A loop-borne tryptophan is the most distinctive residue of the site studied on this protein-tyrosine-phosphatase. Around it lie a tyrosine, histidines, aspartates and an arginine-bearing helix. The structures and binding effects described here were inferred by computation, and none was observed experimentally.

The target sequence was: MSRSPSETAPVRISVVCSGNICRSPIGEKVLQARFAEAGLADRVRISSAGTGDWHVGDGANHGAVAVLRRHGYPTDHAAQQILPADLADLDLVLVADRGHLRVLRRHAAEVGFDAEKIKLIRSFDDTADSDDVPDPYGRPDAEFEDVLSMLEAAAPGVIEWVRRELLTAGPTASEHR

The 68-residue starting minibinder was: QRYGGVDFSPEEAALYEALSDEKQLMVRHVLNHNPGWSGEQTVAFLREAGAMSEEELQAYVREDVRRP

Modelled complex:
């Protein structure tokens, strides 16, 4: 065992909503925490972005900050926009609702990115009665709690899928070592 | 109610569905920022958004989010 394989580049995951101040920052922090708890912090890089540029540079919405803080998650955030060219840097794109799915899959087609890498985040929750995360922007704290709960419920399915589909080492890793 | 939990009247839904996918995301963001708009205000906005270019609507949203 004179040399260990170099650690592979981390799997890059982005959570996407419209403004990157509510749903996607919450999803980012939840997934970061859950992947770390699963012992996978060094295998993934989780970011978030918005389809719009309207809040670029802003912190998370006050309701998002409040719900994250109440549940013991970090709250640091700077909103950013995802553009079609940015898709090439990603291994998985987790979108908040079907509107985001349609827009990003059109962008994917434009740049030759695999549309199957763009998925509704709630599709990973077998118990959900909808694949959409409702937008809590401008809504009471209770709606931010609901969003957090939905994203927490989806996290185990995301982790299992990423472990199975993206963290399998190259053809020689597990089978020859 | 089409996406994101926004409830539309039949007239509002028809106007919304005529918008491009990109515009649909933009108008939902504005409507969520303006929950006190009447049905008439919502219809007027959806018609105006339909007449704008995507670039013009992006600029509108930037101005909207800066209002308190």
């Amino acid at each position: 065992m004179s040399r260990s394989p170099s650690e592979t580049a981390p799997v890059r995951i982005s959570v996407v909503c419209s403004g990157n101040i509510c749903r996607s920052p919450i999803g980012e922090k939840v997934l970061q925490a859950r992947f770390a708890e699963a012992g996978l912090a060094d295998r993934v890089r989780i970011s978030s972005a918005g389809t719009g540029d309207w809040h670029v540079g802003d912190g998370a919405n006050h309701g998002a900050v409040a719900v994250l803080r109440r549940h013991g998650y970090p709250t640091d955030h700077a909103a950013q926009q995802i553009l079609p060219a940015d898709l090439a840097d990603l291994d998985l794109v987790l979108v908040a609702d079907r509107g985001h799915l349609r827009v990003l899959r059109r962008h994917a087609a434009e740049v030759g990115f695999d549309a199957e890498k763009i998925k509704l985040i709630r599709s990973f929750d077998d118990t959900a009665d909808s694949d959409d995360v409702p937008d809590p922007y401008g809504r009471p704290d209770a709606e931010f709690e609901d969003v957090l709960s939905m994203l927490e419920a989806a996290a185990p399915g995301v982790i299992e899928w990423v472990r199975r589909e993206l963290l399998t080492a190259g053809p020689t890793a597990s089978e020859h070592r | 109610q089409r996406y994101g939990g926004v409830d539309f009247s039949p007239e509002e839904a028809a106007l919304y569905e005529a918008l491009s996918d990109e515009k649909q995301l933009m108008v939902r963001h504005v409507l969520n920022h303006n929950p006190g708009w009447s049905g008439e205000q919502t219809v007027a906005f959806l018609r105006e958004a339909g007449a704008m270019s995507e670039e013009e609507l992006q600029a509108y949203v930037r101005e909207d989010v800066r209002r308190p």

The binder met the site mainly through its second helix, which included residues 21 to 33, and its fourth, which included residues 58 to 66. Each variant was compared with the parent, the best design up to that point. Replaced residues always belong to the binder, and their contact partners to the target.

D21L+H33V replaced Asp21, which formed salt bridges with the target's Arg102 and Arg106, and His33, which lay against Tyr137. The variant was predicted to bind much more weakly, and no reliable complex emerged. Leucine cannot pair with arginine, which may explain part of the loss.

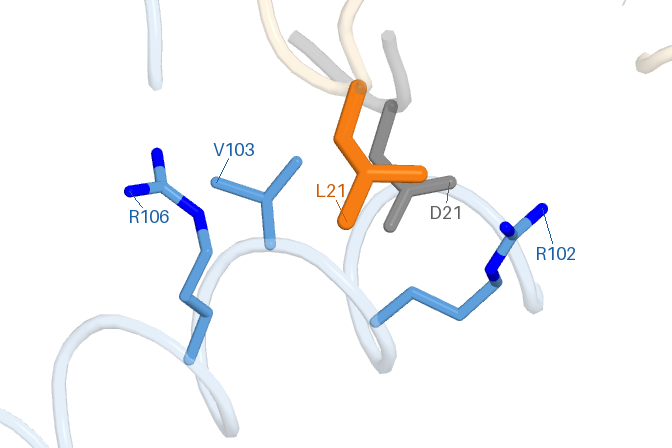
D21L near Arg102, Val103 and Arg106, with the old side chain gray, the new one orange and target residues blue. The close-ups each come from a single predicted structure, whose polar contacts are dashed; the text counts only contacts that most of the models share.

In Q58V+V65N, the original Gln58 had hydrogen-bonded to the target's Trp54, while Val65 had rested on Trp54 and His55. This was a far poorer predicted binder. Val58 only grazed Asp53, and Asn65 hydrogen-bonded to His55 and Tyr137 as the binder's His29 lost its bond to His55. The new bonds apparently could not offset the contacts surrendered at Trp54.

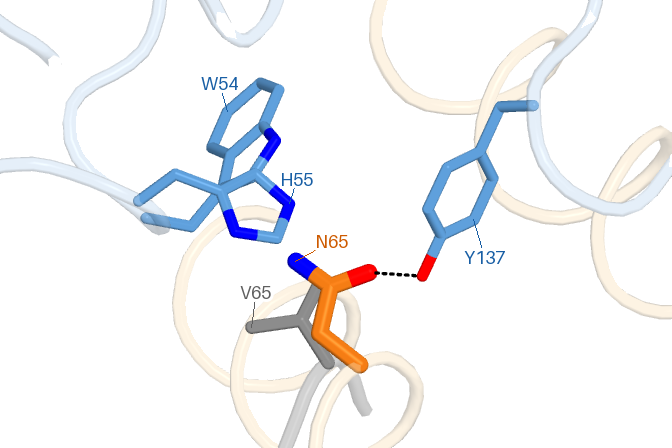
V65N beside the target's Trp54, His55 and Tyr137.

Y3V+E22P altered Tyr3, a loop residue without a lasting contact, and Glu22, which touched Val103 and paired with Arg106. A much weaker binder was expected. Pro22 still met Val103, but Arg106 lost both its acidic partners, the binder's Asp21 included. Proline may also have disturbed the helix.

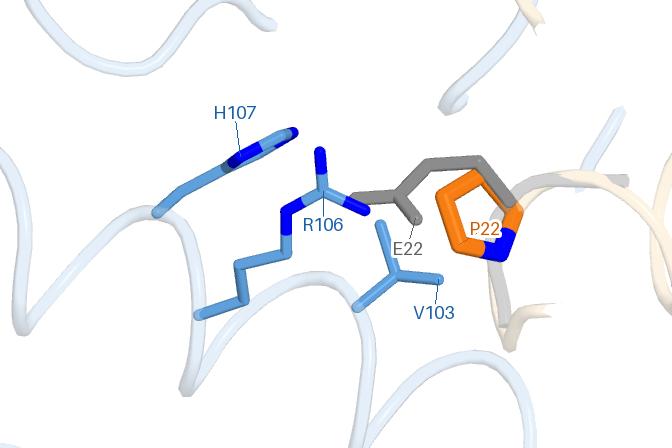
E22P with the target's Val103, Arg106 and His107.

D21E+L25Q lengthened the acid paired with Arg102 and Arg106 and replaced Leu25, which nestled among the target's Thr51, Gly99, His100 and Val103. Binding was predicted to be far weaker, with no dependable arrangement of the chains. Since the charge was retained, a polar amide in leucine's niche was a plausible cause, as was glutamate's extra length.

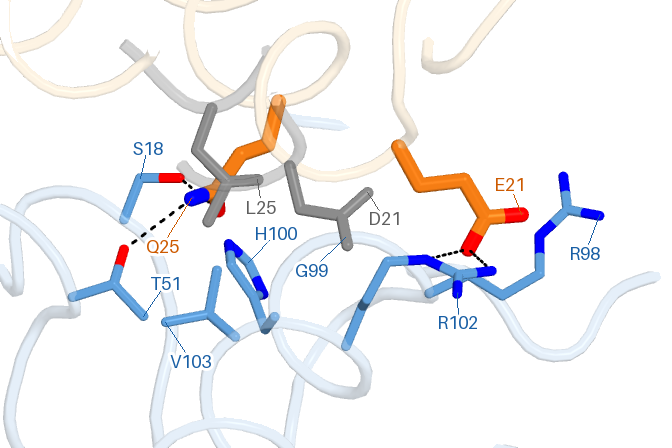
L25Q and D21E near the target's Thr51, Gly99, His100, Arg102 and Val103.

E22N+V65I changed the glutamate paired with Arg106 and the valine against Trp54 and His55. The variant was expected to be a weaker binder. Ile65 kept both contacts, whereas Asn22 scarcely reached Val103 and made no salt bridge, suggesting that the missing charge was responsible.

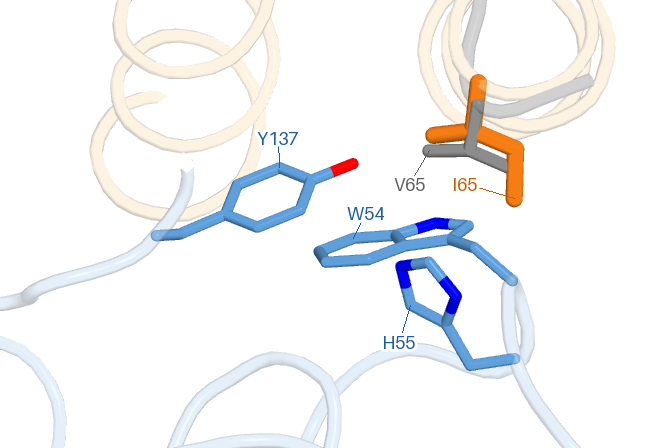
V65I beside the target's Trp54, His55 and Tyr137.

L25A+N32H shortened the leucine between Thr51 and Val103 and replaced Asn32, which hydrogen-bonded to Asp135 and touched Tyr137. It was predicted to bind much more weakly and could not be placed with confidence. Alanine probably left the leucine's niche underfilled, although histidine may have contributed.

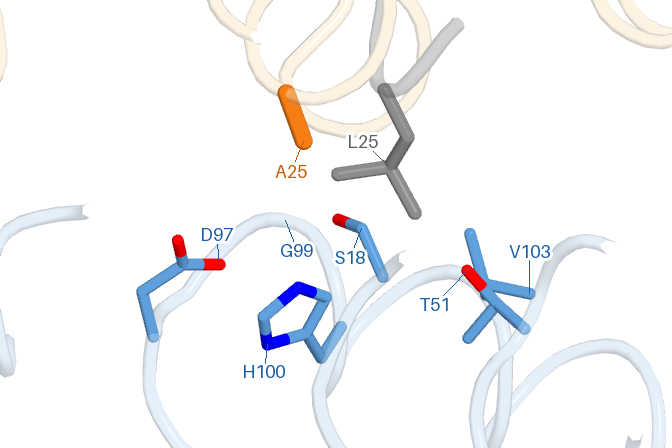
L25A among the target's Thr51, Gly99, His100 and Val103.

D21Y+E22W put aromatic rings in place of both acids facing Arg102 and Arg106. The result was a far poorer predicted binder. Tyr21 leaned on Arg102, and Trp22 reached Thr51, Gly52, Trp54 and Val103. This added packing seemed a poor exchange for the salt bridges, and the binder's Gln24 and Gln58 also lost hydrogen bonds.

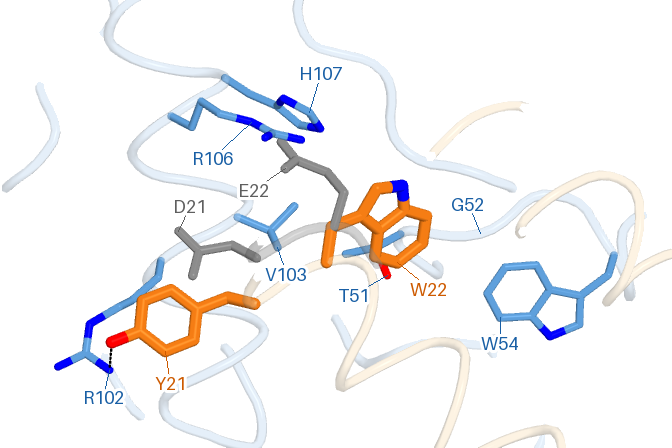
E22W and D21Y near the target's Thr51, Trp54, Arg102, Val103 and Arg106.

H29Q+Q58Y replaced His29, which touched Trp54 and Tyr137 and hydrogen-bonded to His55, along with the glutamine bonded to Trp54. Weaker binding was predicted. Tyr58 hydrogen-bonded to Asp53 and lay against it and Trp54, but Gln29 retained only Trp54. Histidine's ability to combine ring packing with hydrogen bonding was probably missed.

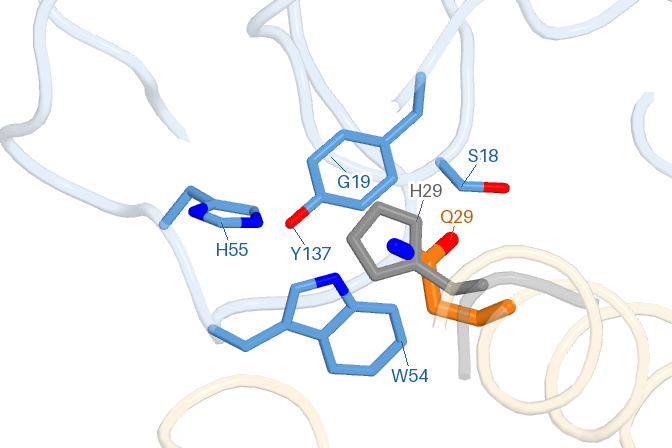
H29Q with the target's Trp54, His55 and Tyr137.

Y3F+V61K removed the hydroxyl from Tyr3, which had no regular partner, and replaced Val61, which rested on Trp54. The variant was expected to be a much weaker binder, and its placement was uncertain. A long, charged lysine may have been ill suited to valine's close nonpolar contact.

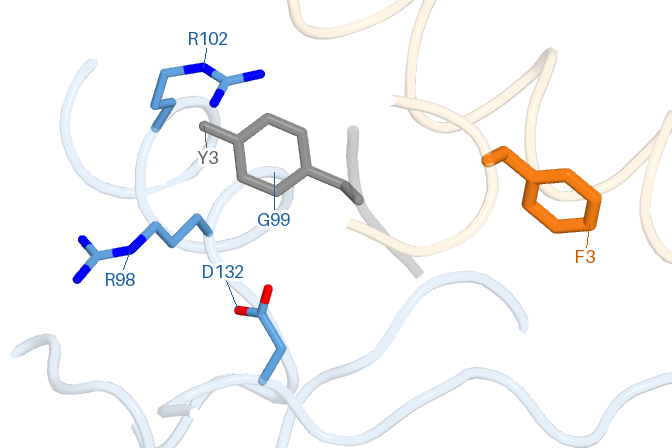
Y3F near the target's Arg98, Gly99, Arg102 and Asp132, with the variant superimposed on the parent's pose.

V61A+V65S shrank both valines lying against Trp54. It was predicted to bind far more weakly. The binder shifted, Ala61 stayed on Trp54 while Ser65 hardly met it, and the binder's His29 lost His55 and Tyr137. The valines thus appeared to brace the neighbouring contacts.

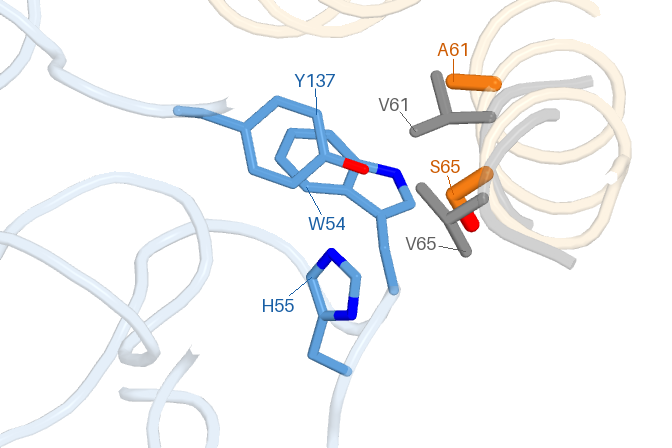
V65S and V61A beside the target's Trp54, His55 and Tyr137.

M26F+H33S changed Met26, another partner of Trp54, and the histidine on Tyr137. This was a poorer predicted binder. Phe26 maintained the tryptophan contact, but Ser33 merely brushed Tyr137. Lost ring packing was a possible cause, though hydrogen bonds also rearranged elsewhere.

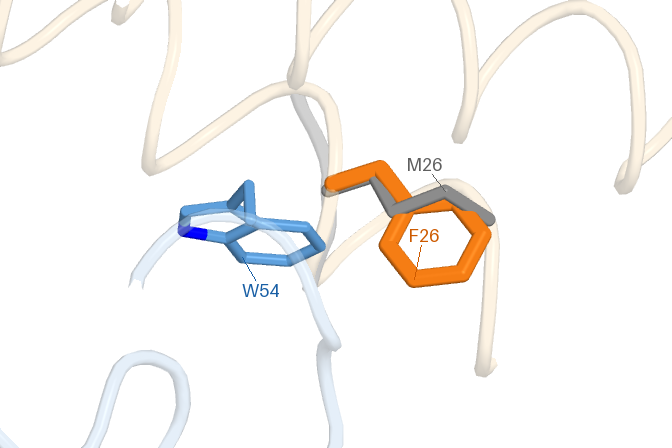
M26F against the target's Trp54.

R28A+R66Q removed two arginines, which had formed salt bridges with the target's Asp97 and Asp58, respectively. A weaker binder was expected. Neither new residue held a lasting contact, so at least one ion pair probably mattered, and a new hydrogen bond from the binder's Glu22 to His107 did not compensate.

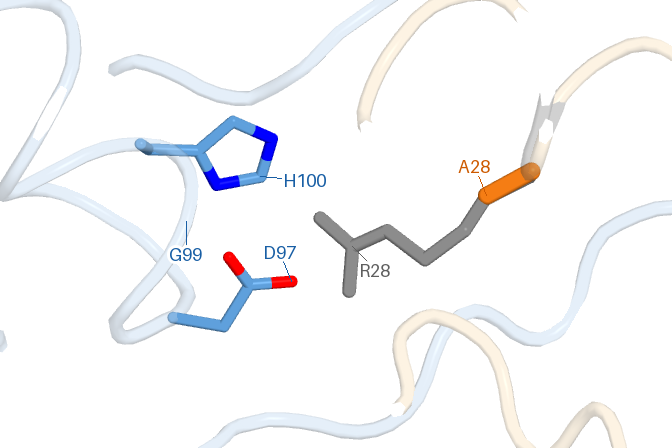
R28A near the target's Asp97, Gly99 and His100.

G4N+D21Q replaced a loop glycine that skimmed Asp97, Pro134 and Asp135, and the aspartate bridging Arg102 and Arg106. The variant was predicted to bind more weakly. Asn4 hydrogen-bonded to the Asp135 backbone, and Gln21 touched both arginines and bonded to Arg106. A neutral amide seemed only a partial substitute for the carboxylate.

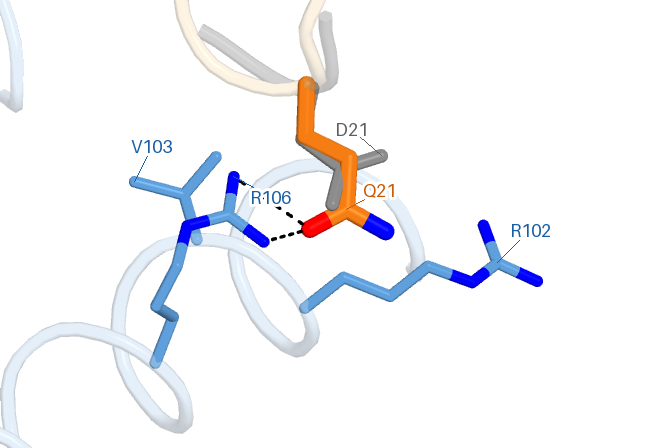
D21Q with the target's Arg102, Val103 and Arg106.

H29K+V65T altered two residues that each contacted Trp54 and His55. It was a much poorer predicted binder, for which no credible complex was obtained. Lysine lacks histidine's flat ring and threonine is more polar than valine, so either could have compromised packing on this aromatic surface.

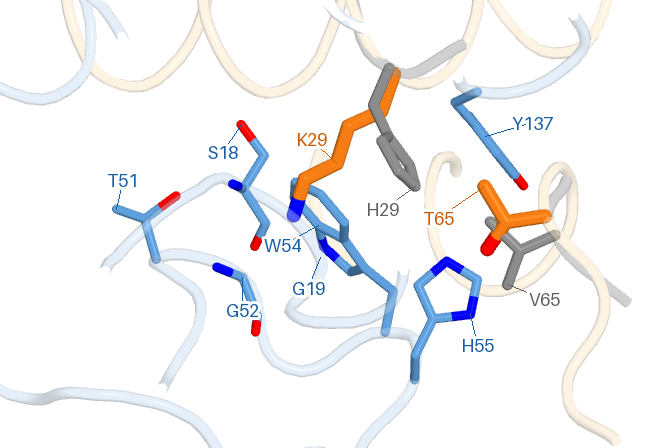
H29K and V65T near the target's Trp54, His55 and Tyr137, with the variant superimposed on the parent's pose.

R28P+R62A replaced the arginine paired with Asp97 and also Arg62, which paired with Asp53 and lay along Trp54. Binding was predicted to be far weaker. Both salt bridges vanished, Ala62 barely reached Trp54, and the binder's Asn32 released Asp135. Proline within the helix probably compounded these losses.

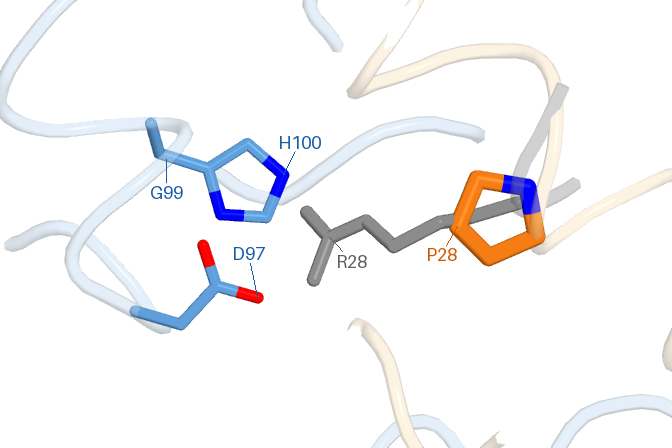
R28P near the target's Asp97, Gly99 and His100.

D21I+Q24G changed the aspartate bridging both arginines and Gln24, which hydrogen-bonded to Arg102. The variant was expected to be a much weaker binder and had no trustworthy placement. Neither new residue offered Arg102 a polar side chain, and glycine may have loosened the helix.

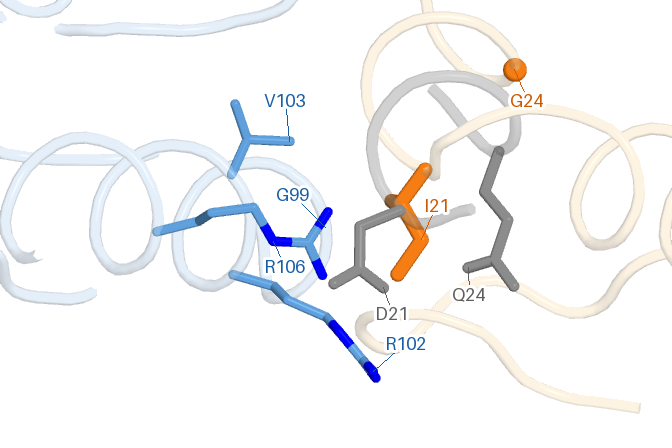
D21I and Q24G near the target's Gly99, Arg102, Val103 and Arg106.

N32A+Q58N shortened the asparagine contacting Asp135 and Tyr137 and the glutamine bonded to Trp54. It was predicted to bind more tightly and became the parent, the first to displace the starting design. Ala32 kept Tyr137 without the bond to Asp135, which was evidently dispensable. Asn58 hydrogen-bonded to both Asp53 and Trp54, a plausible source of the gain, though neither replacement was tested alone.

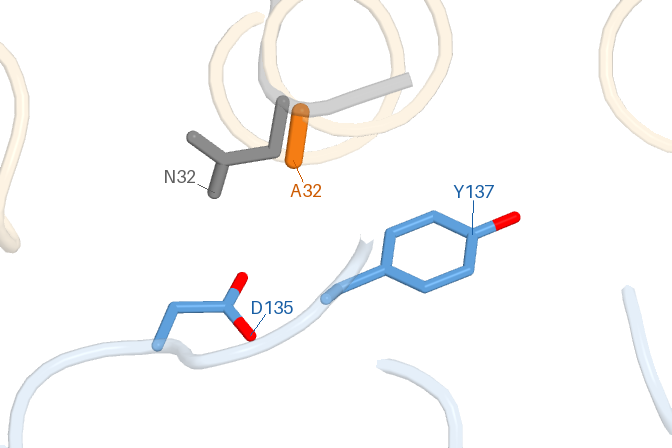
N32A beside the target's Asp135 and Tyr137.

L31V+A32L changed Leu31, which had no persistent target contact, and enlarged the alanine on Tyr137. This was expected to be a stronger binder than the new parent, and both replacements were kept. Leu32 packed against Asp135 as well as Tyr137, while Val31 remained without a partner. The backbone of the binder's Gly5 gained a hydrogen bond to Arg139, although the binder's Arg28 now approached the like-charged Arg23. Fuller packing at position 32 was the likeliest explanation, but an indirect effect of Val31 could not be excluded.

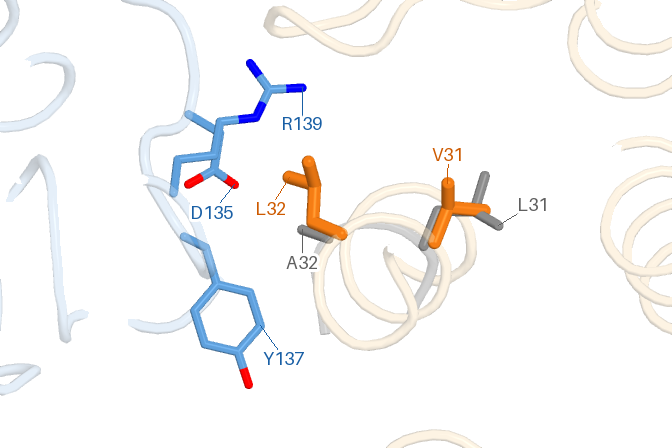
A32L and L31V near the target's Asp135, Tyr137 and Arg139.

The best design differed from the start by L31V+N32L+Q58N. It had a confidently modelled interface and was predicted to bind much more tightly than the starting design.

Its sequence was: QRYGGVDFSPEEAALYEALSDEKQLMVRHVVLHNPGWSGEQTVAFLREAGAMSEEELNAYVREDVRRP

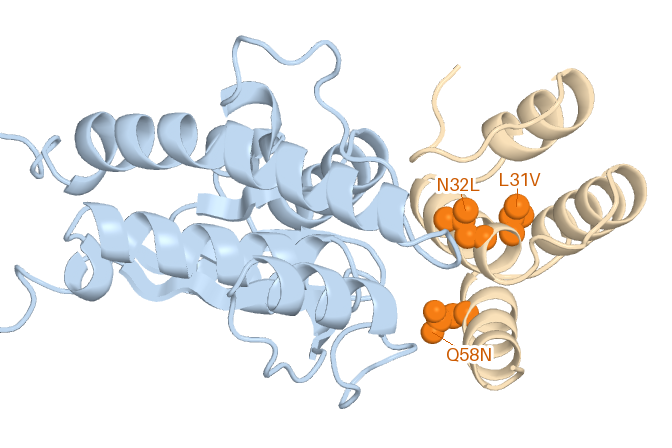
The final complex, with the target pale blue, the binder pale orange and side chains differing from the start as orange spheres.

Because replacements came in pairs, individual preferences remained inferences. On the binder's second helix, the predictions favored Asp21 and Glu22 as acids facing the target's Arg102 and Arg106, supported by Gln24, with Leu25 filling the adjacent niche and Arg28 pairing with Asp97. Around the target's Trp54, they favored nonpolar Met26, Val61 and Val65, the ring of His29, a short amide at position 58 and Arg62 paired with Asp53. The target's Tyr137 was best served by Leu32 and His33. The predictions disfavored removing the paired charges, putting proline or glycine in the second helix, and placing small or polar side chains at positions 25, 61 and 65.